Side-chain swaps in a nanobody designed against an Aequorivita T9SS sorting domain protein

The target is a T9SS type A sorting domain-containing protein from an Aequorivita species, possibly a single domain of it.

Target sequence: DCSLGTNDINEKLFSIYPNPVNEVLVLNGTKNIGKLKTQIYSTEGKILNTQHIDFNNQTSIDVSNLSSGIYFLKIGDESGRVEVKKFVKQ

Starting nanobody (VHH), numbered sequentially along the chain rather than by an antibody scheme: QVQLVESGGGLVQSGDSLRLSCTASGRTGMLILMGWYRQAPGKRRELVADISNDGSTDYADSVKGRFTISRDNTKDTVYLQMNSLKPEDTAVYYCNAVNIMKEKQYWGKGTQVTVSS

The two are predicted to dock like this:
């Protein structure tokens, strides 16, 4: 953390595993309870999946229908915070 | 290494329109997402809208139908057309860009939008 006035922007509230992933991506967050919106993007920027989740520190996201490759998971909460994570689908 | 410069903010009346723009410069690489967040006094910064490099959009519920995001990939520029502005839209609007391959987010310094009743 070395940002000038941007500490909240770089906060990492979530983790994902496994990465690489075969079928099920686990989203874990230790302090997040509430509604989340998740979106999976391709490397071309296309939205492939959108889910609304009542989150209580852990959820599973089914990625079995994705072809092998690199994807991005965008995670938004009710307060307007957003994180973006890269994952590799096997 | 990436700078985001916003423009287009100002003071307007309820019902007016504004258009914000934000240009990314420097070693931008592939910016998978560009977008706008806003922060009103005493509130957390919230997503207003973002747009991916293929044109897929996401909007906050409070702005749907009133705001339109668009993007010019040849200029690394994102726009926010804000119509039917309300006093509750008053905030500092920040440009955001994401380069996921480098796992970095970039933020502008913000531009003030004030909507009087």
């Amino acid at each position: 953390d070395c940002s000038l006035g941007t500490n909240d922007i770089n906060e990492k509230l979530f983790s994902i595993y496994p990465n690489p992933v075969n079928e099920v991506l686990v989203l874990n967050g230790t302090k997040n309870i509430g509604k989340l919106k998740t979106q999976i993007y391709s490397t071309e920027g296309k939205i492939l999946n959108t889910q609304h989740i009542d989150f209580n520190n852990q959820t599973s996201i089914d990625v079995s229908n994705l072809s092998s490759g690199i994807y991005f998971l965008k995670i938004g909460d009710e307060s307007g915070r957003v994180e973006v994570k890269k994952f590799v689908k096997q | 290494q990436v700078q985001l410069v916003e423009s287009g903010g100002g003071l307007v009346q309820s019902g007016d329109s504004l258009r914000l723009s934000c240009t990314a410069s420097g070693r931008t690489g592939m910016l998978i997402l560009m977008g706008w967040y806003r922060q009103a006094p005493g509130k957390r910064r919230e997503l207003v809208a973002d747009i991916s490099n293929d044109g897929s959009t996401d909007y906050a519920d409070s702005v749907k139908g009133r705001f339109t995001i668009s993007r010019d990939n040849t200029k690394d520029t994102v726009y926010l057309q804000m119509n039917s502005l309300k006093p509750e839209d008053t905030a500092v609007y920040y440009c955001n860009a994401v380069n996921i391959m480098k796992e970095k987010q970039y933020w502008g310094k913000g531009t003030q939008v004030t909507v009087s009743s």

All structures here are computed, and every statement about binding rests on a prediction for the interface, not on a measurement.

The first round makes the binder swaps M30→Q/T57→W, in CDR1 and CDR2, and is expected to make little difference. Before and after, position 30 only grazes target T43 and position 57 only grazes target I47, which probably explains the tolerance. The starting sequence remains the working design.

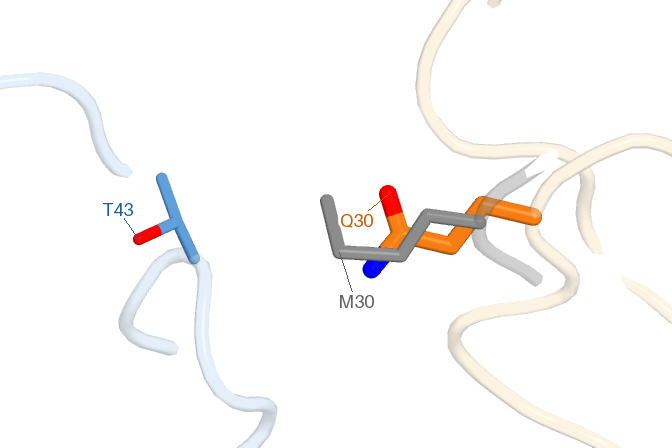
M30→Q beside target T43, with the old side chain in gray, the new one in orange and target residues in blue. Dashes in these pictures mark polar contacts in a single prediction; the text goes by what most predictions agree on, which may be fewer bonds.

Round 2 pairs V98→Y/I100→L in CDR3, and the pair is expected to help. Y98 packs against target V84, which the shorter valine hardly reached. L100 keeps target F72 and V84 but leaves K86, while the binder's M101 gains contact with target I70. Fuller coverage of this hydrophobic strand surface is a plausible cause, though neither swap can be credited alone. Both enter the working design.

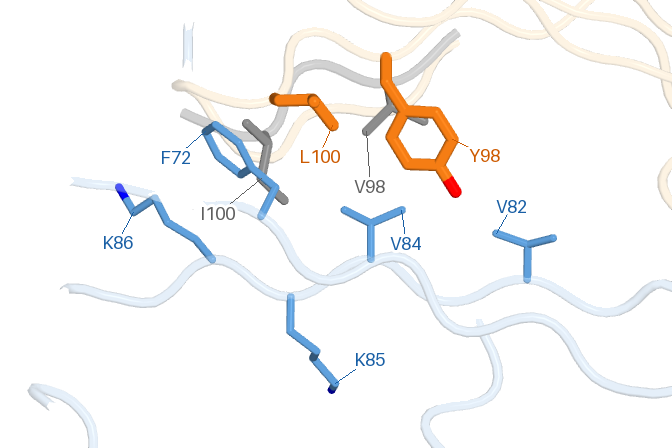
V98→Y/I100→L with target F72, V82, V84, K85 and K86.

S56→V in CDR2, tried in round 3, is expected to hurt. Valine lies against target I47 as serine did, but the pose shifts. The binder's I32 and W107 pick up target G45 and T6, while its E46 and M101 lose target G80 and I70. The local contact does not explain the result, and serine stays.

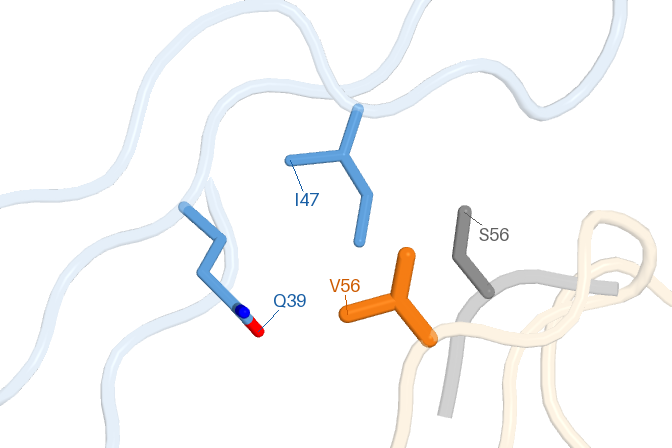
S56→V near target Q39 and I47.

Round 4 combines D54→V in CDR2 with Y98→V and is expected to hurt badly. Both valines keep their predecessors' partners, target G45 and K46 for position 54 and V84 for position 98. In the framework, however, the binder's E46 loses target G80, and its L47 loses a backbone hydrogen bond to the same glycine. Those losses may outweigh new contacts from binder R44 to target S79 and binder Q105 to target V82. Neither swap is kept.

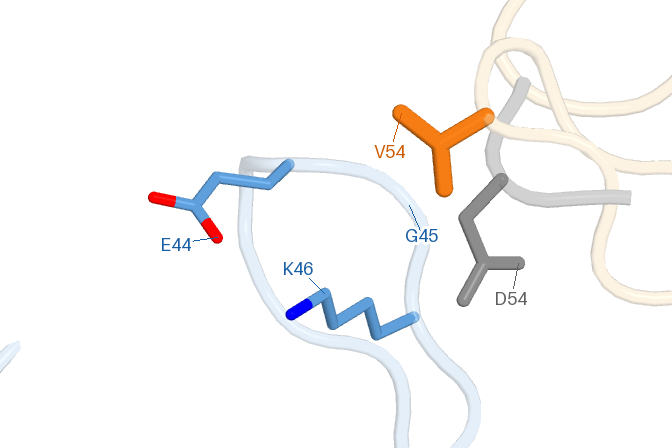
D54→V beside target E44, G45 and K46.

In round 5, D54→A alone is expected to help. Alanine keeps target G45 and gives up K46, while the binder's I32 gains target G45 and its L100 gains target T43 and K86. The aspartate formed no salt bridge here, so removing a charge that is costly to shield from water may let the loops settle closer. A54 joins the working design.

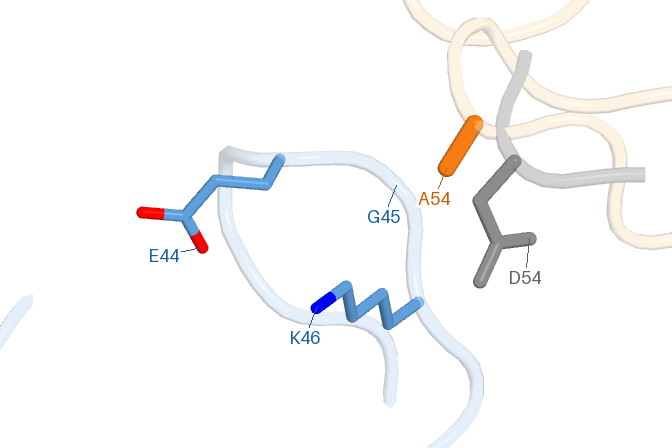
D54→A beside target E44, G45 and K46.

Round 6 introduces E103→P in CDR3, which is expected to hurt. The glutamate both packed against target K86 and formed a salt bridge with it, whereas proline makes no lasting contact. The binder's L100 also loses that lysine, and its I32 loses target T43. The missing charge pair is a likely cause, although proline may also constrain the loop. E103 is retained.

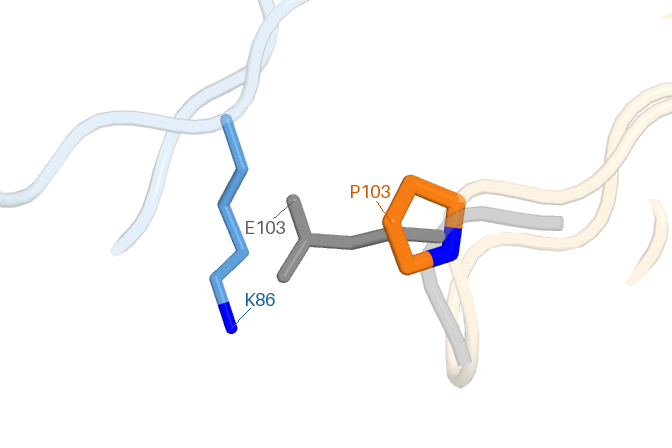
E103→P next to target K86.

With S56→A/Y98→F in round 7, no appreciable change is expected. A56 still touches target I47 but cannot make serine's hydrogen bond to the backbone of target G45. F98 covers target V84 as tyrosine did. Both hydroxyl groups thus appear dispensable, and the working design stays as it is.

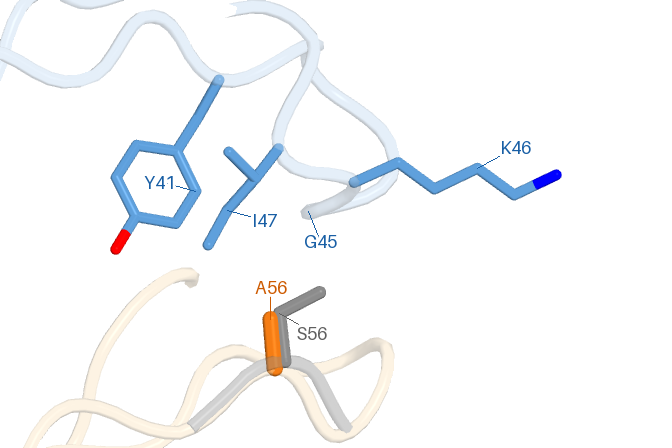
S56→A with target Y41, G45, K46 and I47.

Round 8 tests Y98→F/E103→V, a combination expected to hurt. F98 reaches target F72 as well as V84. V103 still rests on target K86 but cannot pair with its charge, and the binder's L100 loses that lysine again. Since F98 was tolerated in the previous round, the lost salt bridge is the likelier cause. Both swaps are dropped.

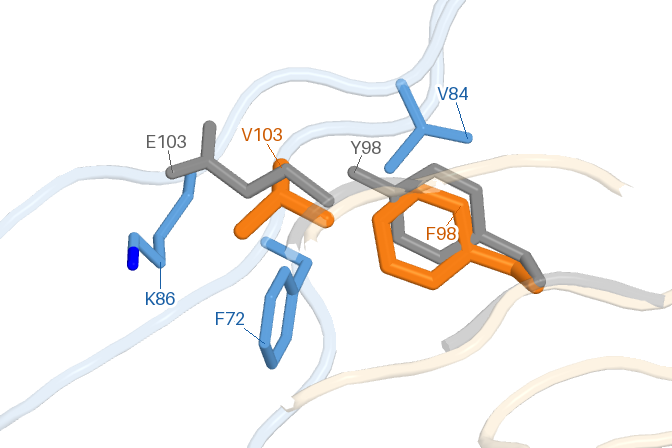
Y98→F/E103→V with target F72, V84 and K86.

L100→N in round 9 is expected to hurt. Leucine spanned target T43, F72 and K86, while asparagine retains only F72, and the binder's I32 also loses target T43. A polar amide is probably a poor cover for an aromatic ring and the aliphatic part of a lysine. Leucine stays.

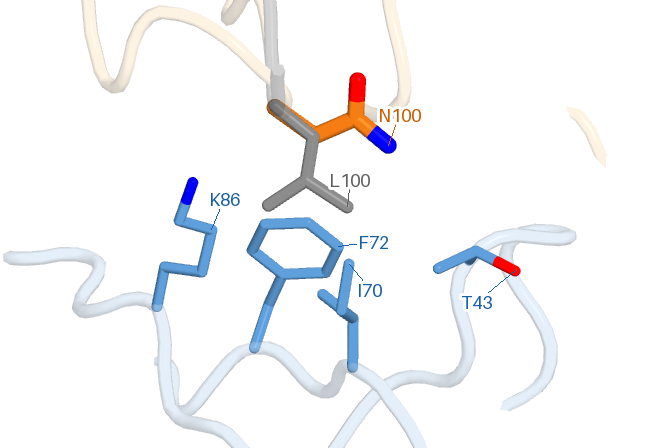
L100→N among target T43, I70, F72 and K86.

Round 10 makes S52→N in CDR2, and it is expected to hurt severely. Like serine, asparagine packs against target Y41 and G45 and hydrogen bonds to the G45 backbone. Elsewhere the binder's L33 gains target K74 and its L100 loses target K86. These small differences do not account for so large an effect, though the site may have little room for a longer side chain. The swap is discarded.

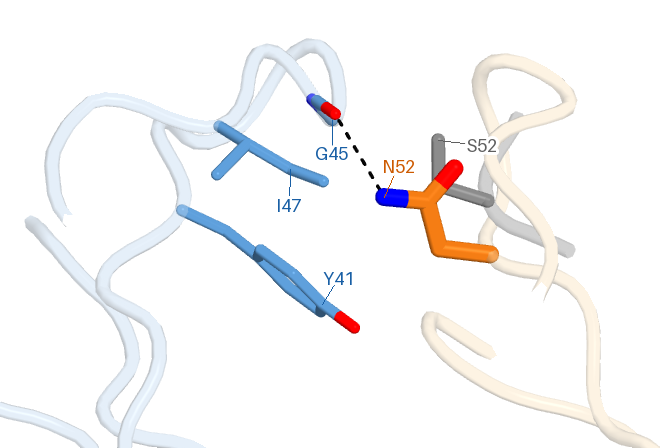
S52→N with target Y41, G45 and I47.

S52→D, in round 11, is also expected to hurt greatly. The binder adopts a different pose, in which aspartate touches target I47 and has none of serine's contacts with Y41 and G45. A carboxylate cannot donate a hydrogen bond as the hydroxyl can. Together with the asparagine result, this suggests that the site needs a group that is both small and neutral. S52 remains.

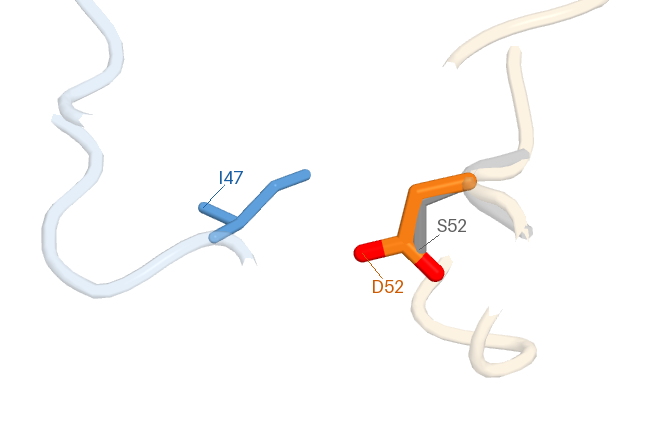
S52→D near target I47, with the old binder laid onto the new pose.

Round 12 applies A54→V/S56→E and is expected to leave binding about where it was. V54 adds target K46. E56 lies along target K46 and I47, trading serine's hydrogen bond to the G45 backbone for one to the I47 backbone. Meanwhile the binder's I32 loses target G45 and F72 and its S52 loses target Y41, so gains and losses may cancel. The working design is unchanged.

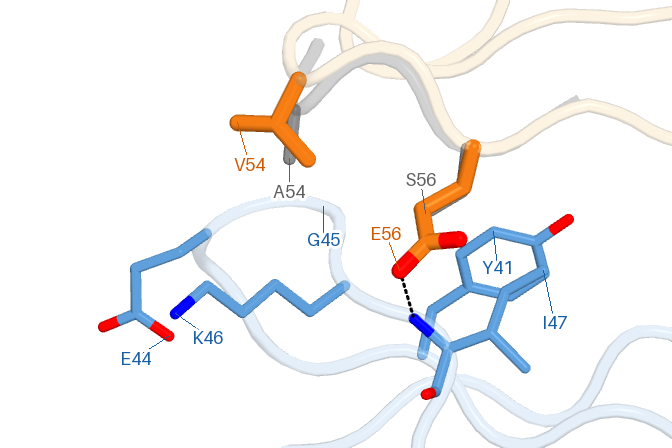
A54→V/S56→E along target Y41, E44, G45, K46 and I47.

In round 13, I32→V in CDR1 and D50→N in CDR2 are together expected to hurt substantially. Isoleucine packed against target T43, G45 and F72, but the shorter valine only brushes G45. N50 makes a neutral hydrogen bond to target K74 where aspartate made a salt bridge. Either loss could matter, and this round cannot separate them. Neither swap is carried forward.

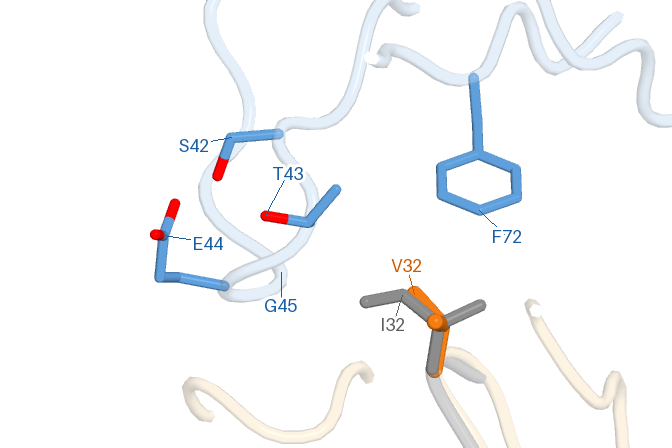
I32→V with target S42, T43, E44, G45 and F72.

Round 14 combines S56→E with Q105→N in CDR3 and is expected to help. E56 again extends along target K46 and I47 and hydrogen bonds to the I47 backbone, and the binder's A54 gains target K46. Q105 only skimmed target I9, and N105 has no stable partner. This time the contacts of binder I32 and S52 survive, which may explain the difference from round 12, although the gain cannot be assigned to one swap. Both enter the working design.

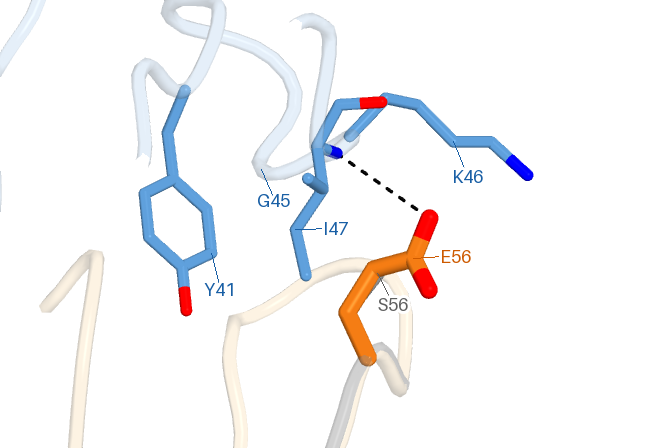
S56→E with target Y41, G45, K46 and I47.

The pair in round 15, L33→I in CDR1 with Y98→I, is expected to hurt. L33 only skirted target F72, K74 and V84, whereas I33 packs against target Y41 and K74, and I98 adds K74 to its contact with V84. The pose shifts, however, and the binder's I32 loses target T43, G45 and F72. The new contacts apparently do not make up for this, and the pair is set aside.

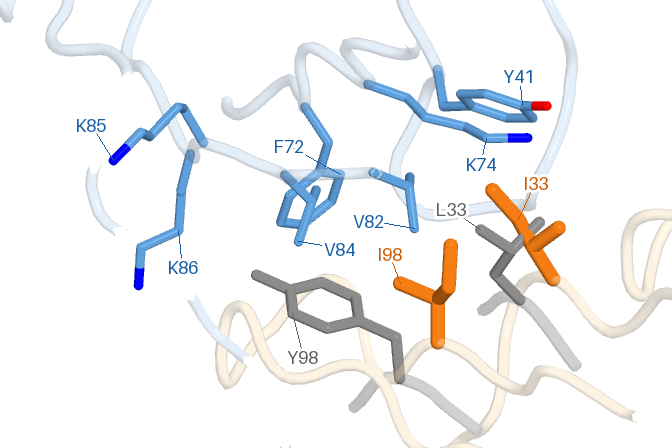
L33→I/Y98→I with target Y41, F72, K74, V82, V84, K85 and K86.

Round 16 tries E56→V/M101→N, with essentially no effect expected. V56 gives up target K46 and the backbone hydrogen bond but packs against target Y41 and I47. N101 leaves target I70 and only grazes K86. Valine at position 56 was unfavorable in round 3, so its effect seems to depend on the surrounding sequence. The working design keeps E56 and M101.

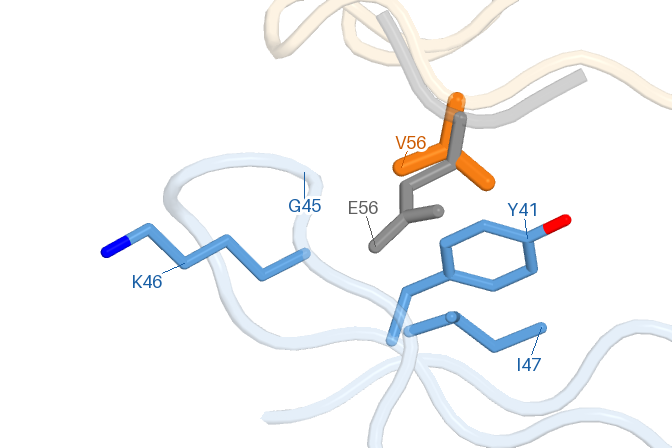
E56→V with target Y41, G45, K46 and I47.

M101→E alone, in round 17, is expected to be roughly neutral. Glutamate loses methionine's packing against target I70 and makes only slight contact with target K86, forming no salt bridge. The I70 contact therefore seems to contribute little. Methionine stays.

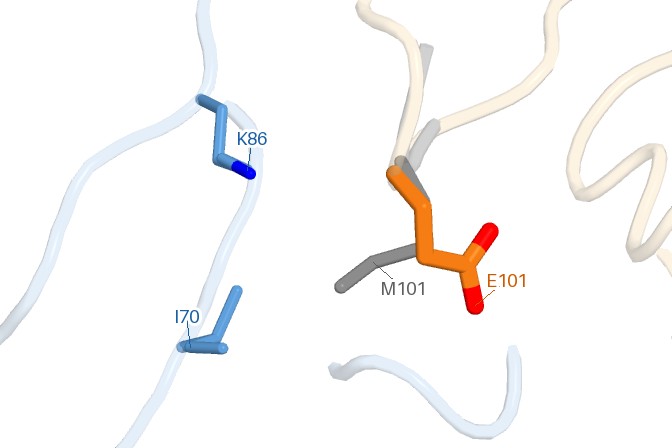
M101→E near target I70 and K86.

Round 18 makes I32→N/L33→I in CDR1 and is expected to hurt heavily. N32 hydrogen bonds to the backbone of target T43 in place of isoleucine's packing against T43, G45 and F72. I33 meets target Y41, and the binder's N53 moves its backbone partner from target G45 to E44. As in rounds 13 and 15, a poorer prediction accompanies the loss of packing at position 32, though a second swap is present each time. Neither swap is kept.

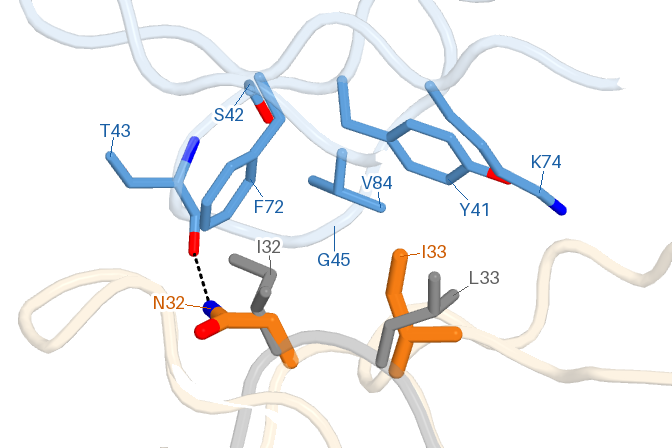
I32→N/L33→I with target Y41, S42, T43, G45, F72, K74 and V84.

The best design overall is the working design from round 14, which carries D54→A/S56→E/V98→Y/I100→L/Q105→N. It is predicted to bind far better than the start, and its interface is modelled with confidence.

Final sequence: QVQLVESGGGLVQSGDSLRLSCTASGRTGMLILMGWYRQAPGKRRELVADISNAGETDYADSVKGRFTISRDNTKDTVYLQMNSLKPEDTAVYYCNAYNLMKEKNYWGKGTQVTVSS

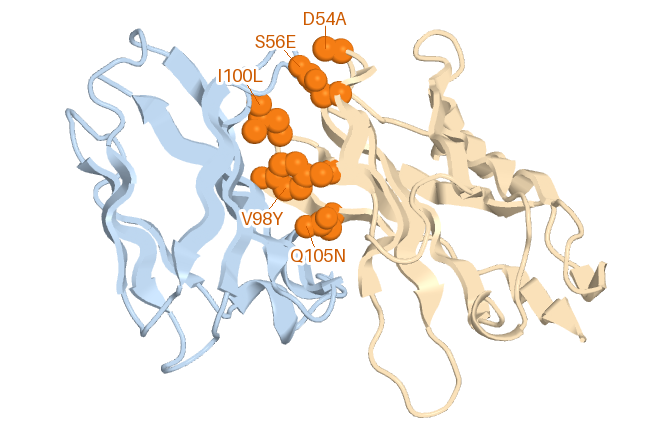
The final complex, with the target in pale blue, the binder in pale orange and side chains that differ from the start as orange spheres.

Against this target, the predictions favor hydrophobic cover for the surface around target F72, V84 and T43, supplied by isoleucine at binder position 32, leucine at 100 and an aromatic ring at 98. They also favor acidic partners for the target's lysines: binder D50 for K74, D58 for K37 and K74, and E103 for K86. The evidence is clearest for E103, since D50 is changed only in a pair and D58 is never varied.

Along the target loop from G45 to I47, the predictions favor serine at binder position 52 and alanine over aspartate at 54. Position 56 is more permissive, with glutamate in the best design, and positions 30, 57 and 101 tolerate the substitutions tried. In the framework, binder Y37, E46 and L47 hold target G80 and V82, contacts that are probably worth preserving. The predictions disfavor a larger or charged residue at binder position 52, a polar one at 100, loss of the acid at 103, and combinations that pull I32 off the target.